# Mutations in a minibinder designed against a DUF3800 domain-containing protein

The target is a bacterial DUF3800 domain-containing protein.

Target sequence: MHFFYLDEAGCNLRDLQNDEAPIFVLGGIIVKDKGWNKTHGEFEKIINVYFNNVVPNNFELHSHELLSPNGDGHFAGHERASRNKLAIDLLTLLQTRGHQVFLHAIDKNKLHAYDVAPIRNKEHVELKTPYLLCYDNGITTIEWFVKERLGSTARGMVIIDEKDGLKIEIEELTKHRRFHPTKTKRVKWISEFSYPIDSEKNPMVQLSDLVCFTTKKYLGIENGYHDAYPKVAKEFFRDLYSIIDDRLIKKGIVAEEGRHAAAFNDFMRDVTPKPRNGWKTRRY

Starting binder sequence: LMEELREFAREMRREFRRIRREGGGSEMVEEVLDLLDLMLEAENEFEALWYFTKYTAAYHKWERSQ

Structure prediction before any mutation:
């Protein structure tokens, strides 16, 4: 059994048409059932080292607190060099533990430009659409990975934060894809149910949060949304994203899976942000 | 939201049926009409939103070809 720890970044109504944060990311880490305990233990060791064995009560890693300019929450007033080292150590855990990553993304500004029906609840549509597009492609990517890379007897399960406001939508999409009226279109290698969990007690969800946050920041940098960031910050997010990119189950961010009409595949390619060519050695 | 998507789909279906009647028919117009019908037949909000996003892509392809 392989667990796909799903998280998102950029799911905010007020981010629509916001030049600073128009990127939506969906995805996370892939963990084999036998590897879970060791990764949990290594995560806790890294956290303990950072806090000099005095970890705050009910500590939960929030990437926006860790990687804010001056630190927030449990990281408020902590030195940037120390906070940056923690982010590197945590993402390096994916490499040392052999965890792979799945990612999908939408540029909400490009999505917004495509057409706007005169609907009273348009903002609600615009909130859900990036998630639905990324998760539909995510199901296709997960099915492909389990079937073609893990083998015909392997199975995957999607794990979500129980506090995720769209968990019902995820469950309905998974059910629709599994029980599609057309038998040849049914997904078979993904479990029929998603499992909601408490992120406070699960390092894997916290690592997926860091993956999604880092990816959102770097896609923003590489698509012209963070031009005002200092050079050193842009280079730091490039280096973090390089660790994530090395673990992707696909070569880069996937726009479309080729299973749709050409118009929809062209649409998905247009709205999917990617790092620009030569990003790994880019100087800012 | 479901009824607003249905009202939109009915309005656009009338418009594209008119285009087809007036000699503007094409394979792209038929794709748009099929997706609008699927929106109207949708049994839940997610199915309707899904066909709405597909409609959006097909509409832009048709619009660019005009």

All structures and effects on binding are computational predictions, not measurements.

## Candidate 1

The F8M/E45R/A57L variant is compared with the starting design, the first parent sequence, and its predicted binding is far worse. In the parent, binder F8 rests against target A117 and P118, E45 forms a salt bridge with target K128, and A57 lies against target F264 and F267. The variant has no reliable pose. Arginine may repel K128 and leucine may crowd the phenylalanines, but neither effect is isolated. The parent is kept.

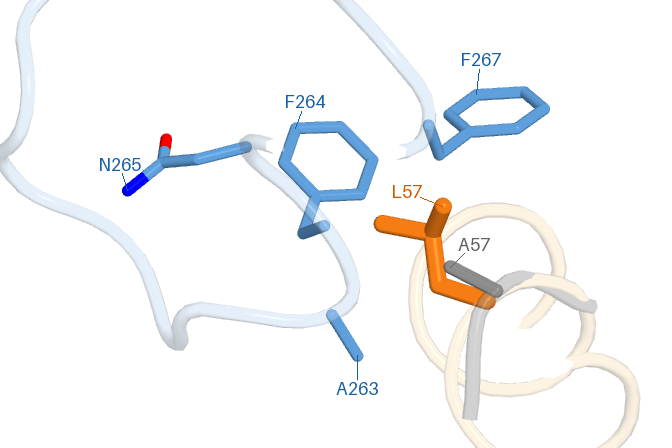
A57L, overlaid on the earlier pose, near target A263, F264 and F267, with the old side chain gray, the new one orange and target residues blue. The close-ups each come from a single predicted structure, whose polar contacts are dashed; the text goes by what most predictions agree on, which may be fewer bonds.

## Candidate 2

E31A/T53I renders the binder far more potent in predicted binding. On helix 3, T53 touches target L133, whereas isoleucine also reaches T129 and probably suits this largely nonpolar surface better. On helix 2, E31 only grazes target A261, and alanine makes no consistent contact. Binder F46 also gains target L173 and H176 while losing E169. The pair is untested separately and is carried forward together.

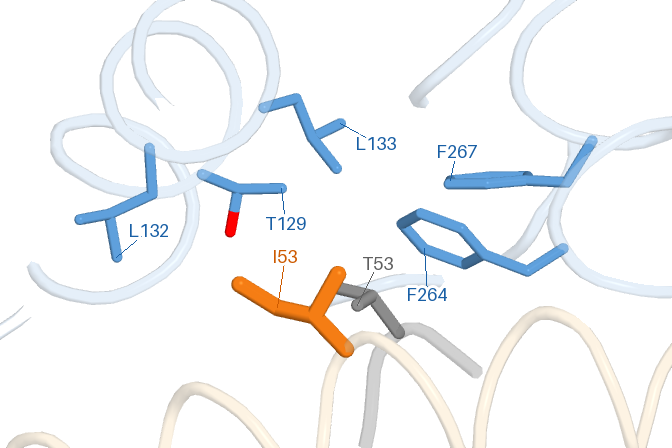
T53I with target T129, L132, L133, F264 and F267.

## Candidate 3

As for F46L/L49F/A57P, the binder is predicted to bind far worse. Leucine at 46 loses target L132 and H176 and picks up E169. F49 and P57 keep their predecessors' partners, but proline lacks a backbone amide hydrogen and may distort helix 3. The pose shifts, and the binder's N-terminus loses contacts with target V125 and R120. The parent stands.

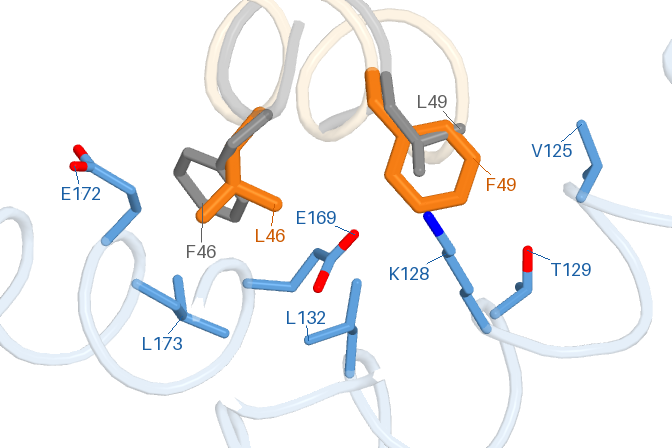
F46L/L49F with target V125, K128, L132, E169, E172 and L173.

## Candidate 4

With F46Y/W50F/T56K, predicted binding improves over the parent sequence. Y46 lies against target E169 and E172, giving up L132, L173 and H176. Of tryptophan's partners, F50 keeps target D136 but not L132, L133 or L173, while K56 retains threonine's Y114 and V116. These contacts do not explain the gain. Repacking nearby may contribute, since binder I53 now reaches target F267, E47 reaches H176, and F8 trades P118 for V116. All three mutations are adopted.

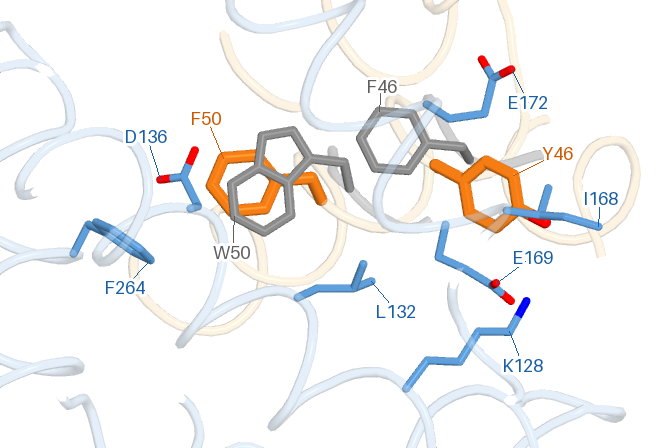
F46Y/W50F with target K128, L132, D136, E169, E172 and F264.

## Candidate 5

The L35Y/E47D/I53L variant is set against the new parent, and its predicted binding is worse. Y35 stays against target H260 and adds a hydrogen bond to its backbone. D47 keeps the hydrogen bond to target H176 but loses the accompanying packing. Leucine at 53 retains target T129 and L133 but exchanges F267 for V116, so isoleucine's branching may fit better here. The variant is dropped.

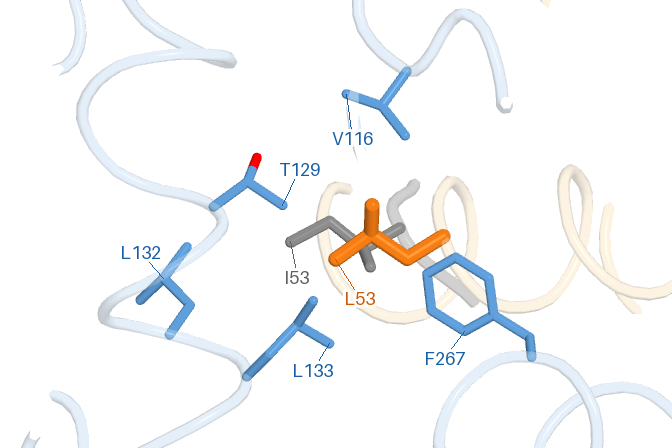
I53L with target V116, T129, L132, L133 and F267.

## Candidate 6

Y51L/F52Y/K56I makes the binder far less potent in predicted binding. Leucine at 51 loses the tyrosine's contact with target H176. F52 sits among target V116, I119 and V125, whereas tyrosine replaces this hydrophobic packing with a hydrogen bond to the V116 backbone. I56 keeps lysine's partners. Binder D34 and K54 also lose salt bridges to target R259 and E256, respectively. The parent is retained.

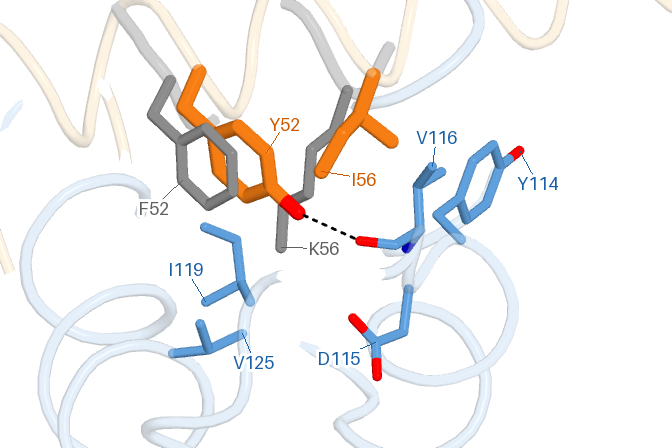
F52Y/K56I with target Y114, D115, V116, I119 and V125.

## Candidate 7

As for L35H/Y51G/K56I, computed binding ends up far worse. H35 leaves target H260 and only brushes A261, while I56 keeps target Y114 but loses V116. Glycine at 51 removes the H176 contact and may destabilize helix 3. The salt bridge from binder D34 to target R259 disappears again. Candidates 6 and 7 both replace Y51 and introduce K56I, so either change could underlie both declines. The parent remains.

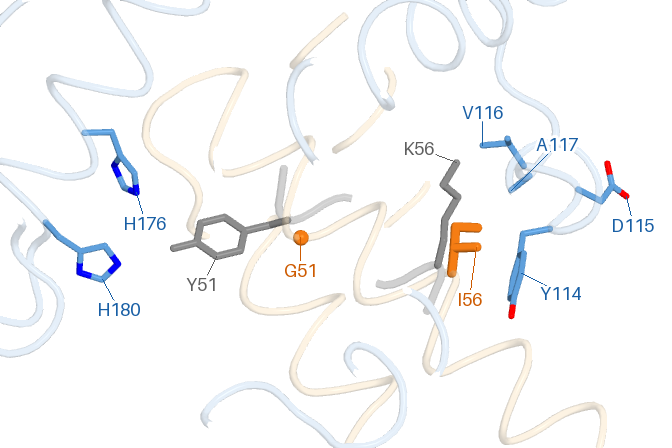
K56I/Y51G with target Y114, V116, H176 and H180.

## Candidate 8

With F50M/F52Y, predicted binding deteriorates relative to the parent sequence. Methionine preserves the contact with target D136. Y52 again abandons target V116, I119 and V125 for a backbone hydrogen bond, this time to A117. The repetition suggests that a hydroxyl is poorly accommodated among these aliphatic side chains. Neither mutation is kept.

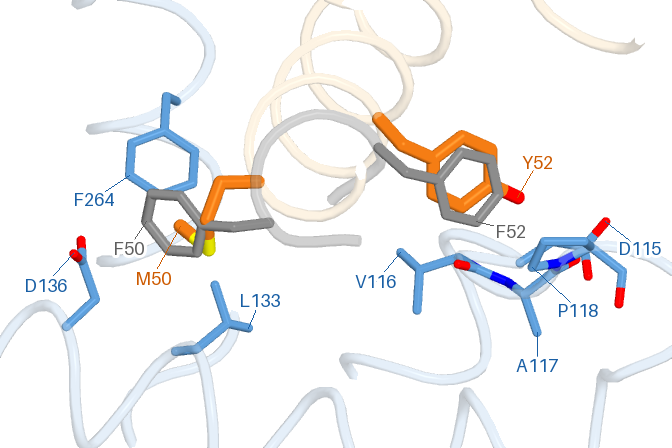
F52Y/F50M with target V116, A117, P118, L133, D136 and F264.

## Candidate 9

The E4R/Y51K variant is assessed against the parent, and its expected binding is far worse. On helix 1, E4 lies along target I119 and R120 and hydrogen-bonds to the backbone of R120 and N121 and to the N121 side chain. Arginine, which cannot mimic a carboxylate acceptor, merely touches N121. K51 loses target H176, and the salt bridge from binder D34 to target R259 breaks, as with every Y51 replacement. Y51 may therefore help position the binder's helices. The parent is unchanged.

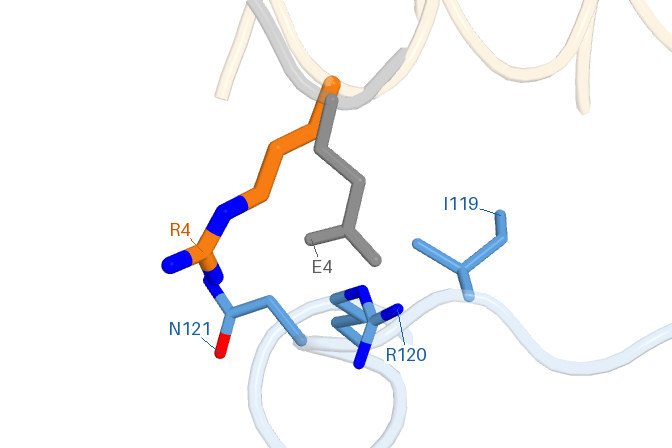
E4R with target I119, R120 and N121.

## Candidate 10

A31D/K61R leaves the binder about equally potent in predicted binding. A31, which in this parent touches target R259 and H260, becomes an aspartate that forms a salt bridge with R259. R61 meets target A263 as lysine does. The new ion pair may be offset by desolvation, or by the contacts lost from binder E4 to target I119 and from A57 to F264. The parent stays.

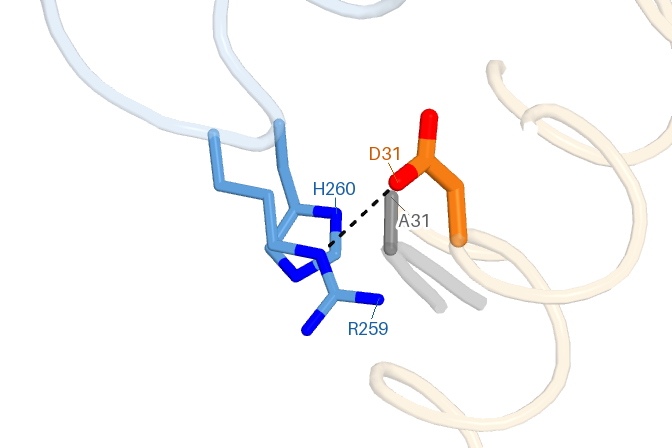
A31D with target R259 and H260.

## Candidate 11

As for N44T/E47D/A48I, the binder is predicted to bind better. Loop residue 44 shifts from a marginal contact with target E172 to one with H176. D47 keeps the hydrogen bond to H176 without glutamate's packing, and position 48 has no consistent target contact before or after. The contacts do not explain the improvement, which might arise within the binder around the start of helix 3. E47D also appears in the weaker candidate 5 and cannot be credited alone. This variant becomes the parent.

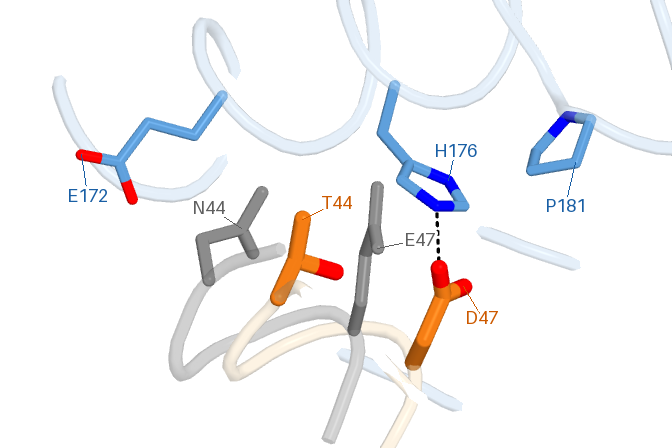
E47D/N44T with target E172, H176 and P181.

## Candidate 12

With L5Q/L35P/L38M, computed binding declines from that of the parent sequence. Q5 touches target P118 instead of grazing I119. P35 and M38 both lose target H260, which L38 only brushes, and proline may disrupt helix 2. Binder L1 also loses target N121 and V125, and E4 loses I119, suggesting that helix 1 is less well seated. The variant is set aside.

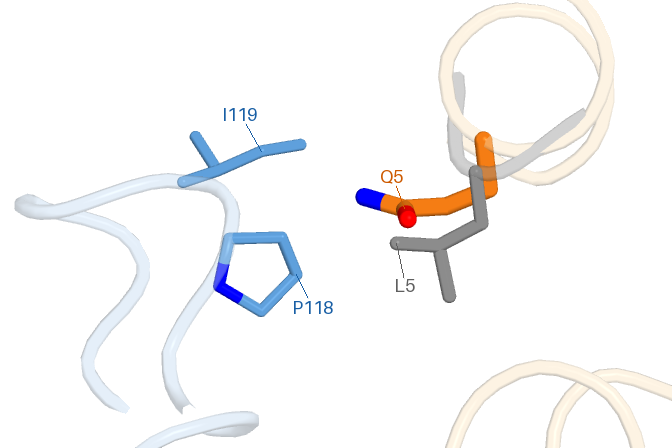
L5Q with target P118 and I119.

## Candidate 13

The E7Y/E45S/K56R variant is weighed against the parent, and its predicted binding is far worse. Position 7 has no stable target contact in either form. S45 exchanges the salt bridge to target K128 for contact with E169 and a backbone hydrogen bond to E172. R56 loses target V116 but gains a salt bridge to D115 and hydrogen bonds to the L111 and Y114 backbone. These additions apparently fail to offset the losses, which include binder E4's contacts with target I119 and the R120 backbone. The parent is kept.

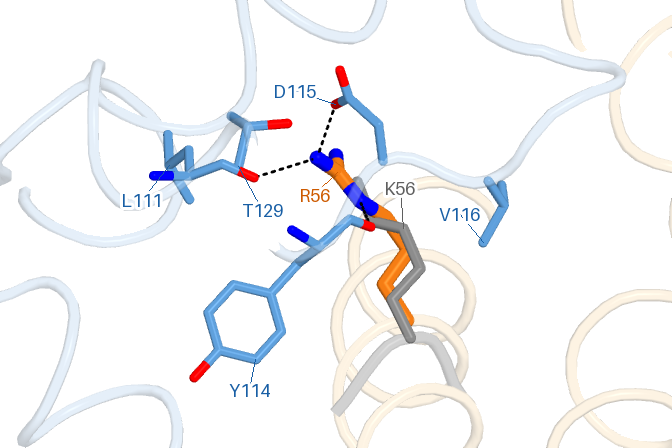
K56R with target L111, Y114, D115, V116 and T129.

## Candidate 14

L5F/F8Y renders the binder less potent in predicted binding. F5 engages target I119 more fully than leucine does, while position 8 moves from target V116 to P118. Binder E4 loses its hydrogen bonds to the backbone of target R120 and N121, and L1 loses V125. The added bulk may displace helix 1 from this loop. Neither mutation is adopted.

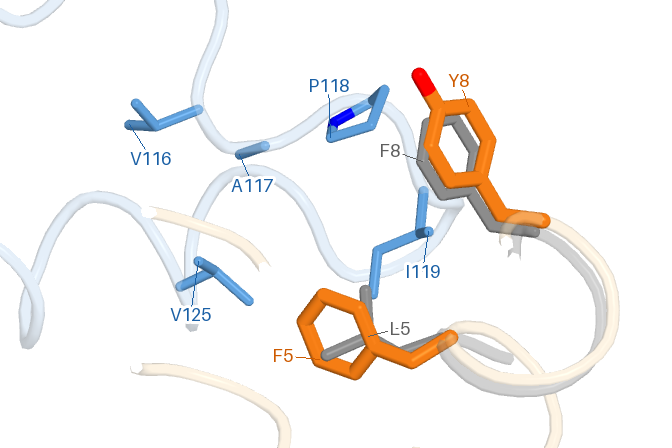
F8Y/L5F with target V116, A117, P118, I119 and V125.

## Candidate 15

As for L35V/F50M/K61A, predicted binding is about the same as before. Valine maintains the contact with target H260. M50 keeps target L132 and D136 but loses F264, which binder A57 regains. A61 only skims target A263. The apparent tolerance of F50M points to F52Y as the likelier liability in candidate 8, although the parents differ. The parent is retained.

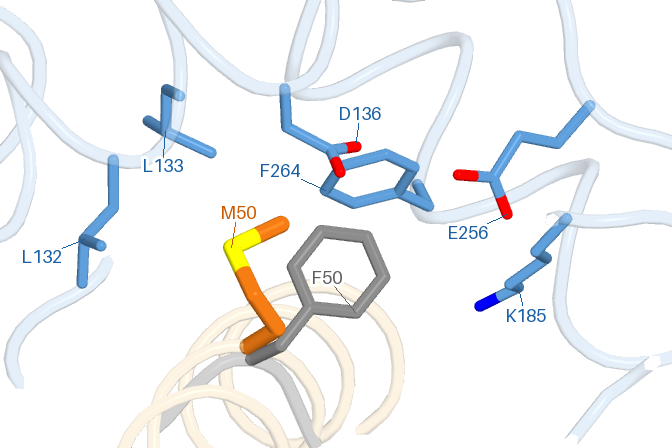
F50M with target L132, L133, D136 and F264.

## Final design and what the target favors

The best design is candidate 11, which carries E31A/N44T/F46Y/E47D/A48I/W50F/I53's replacement of threonine and T56K. Its modelled interface is confident, and its predicted binding is far better than that of the starting design.

Final binder sequence: LMEELREFAREMRREFRRIRREGGGSEMVEAVLDLLDLMLEAETEYDILFYFIKYKAAYHKWERSQ

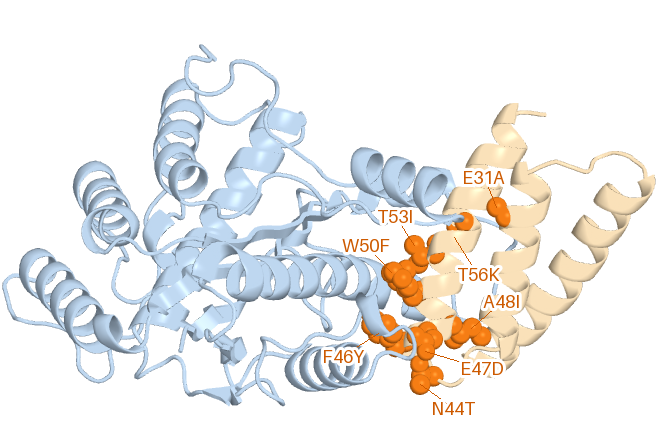
The final complex, with the target pale blue, the binder pale orange and side chains that differ from the start as orange spheres.

Most mutations are tested in groups, so preferences at single positions are inferences. The predictions favor a hydrophobic face on helix 3: L49 against target V125 and L132, F50 against L132, D136 and F264, F52 against V116, I119 and V125, and I53 against T129, L133 and F267. A small residue at 57 suits target F267. In the final model, binder Y46 lies against target L132, L173 and H176 and hydrogen-bonds to D136.

Around this face, the predictions favor carboxylates: E4 for the target R120–N121 loop, D34 for R259, E45 for K128 and D47 for H176. Binder K54 pairs with target E256, and K56 lies along Y114 and V116. Position 35 suits an aliphatic residue against target H260, while 31 and 61 appear permissive.

The predictions disfavor proline at 35 or 57, tyrosine at 52, extra bulk at 5 and 8, and charge reversal at 4 or 45. They also disfavor replacing Y51, even though it is not among the final interface contacts. New hydrogen bonds or salt bridges appear to be a poor trade when they displace existing packing.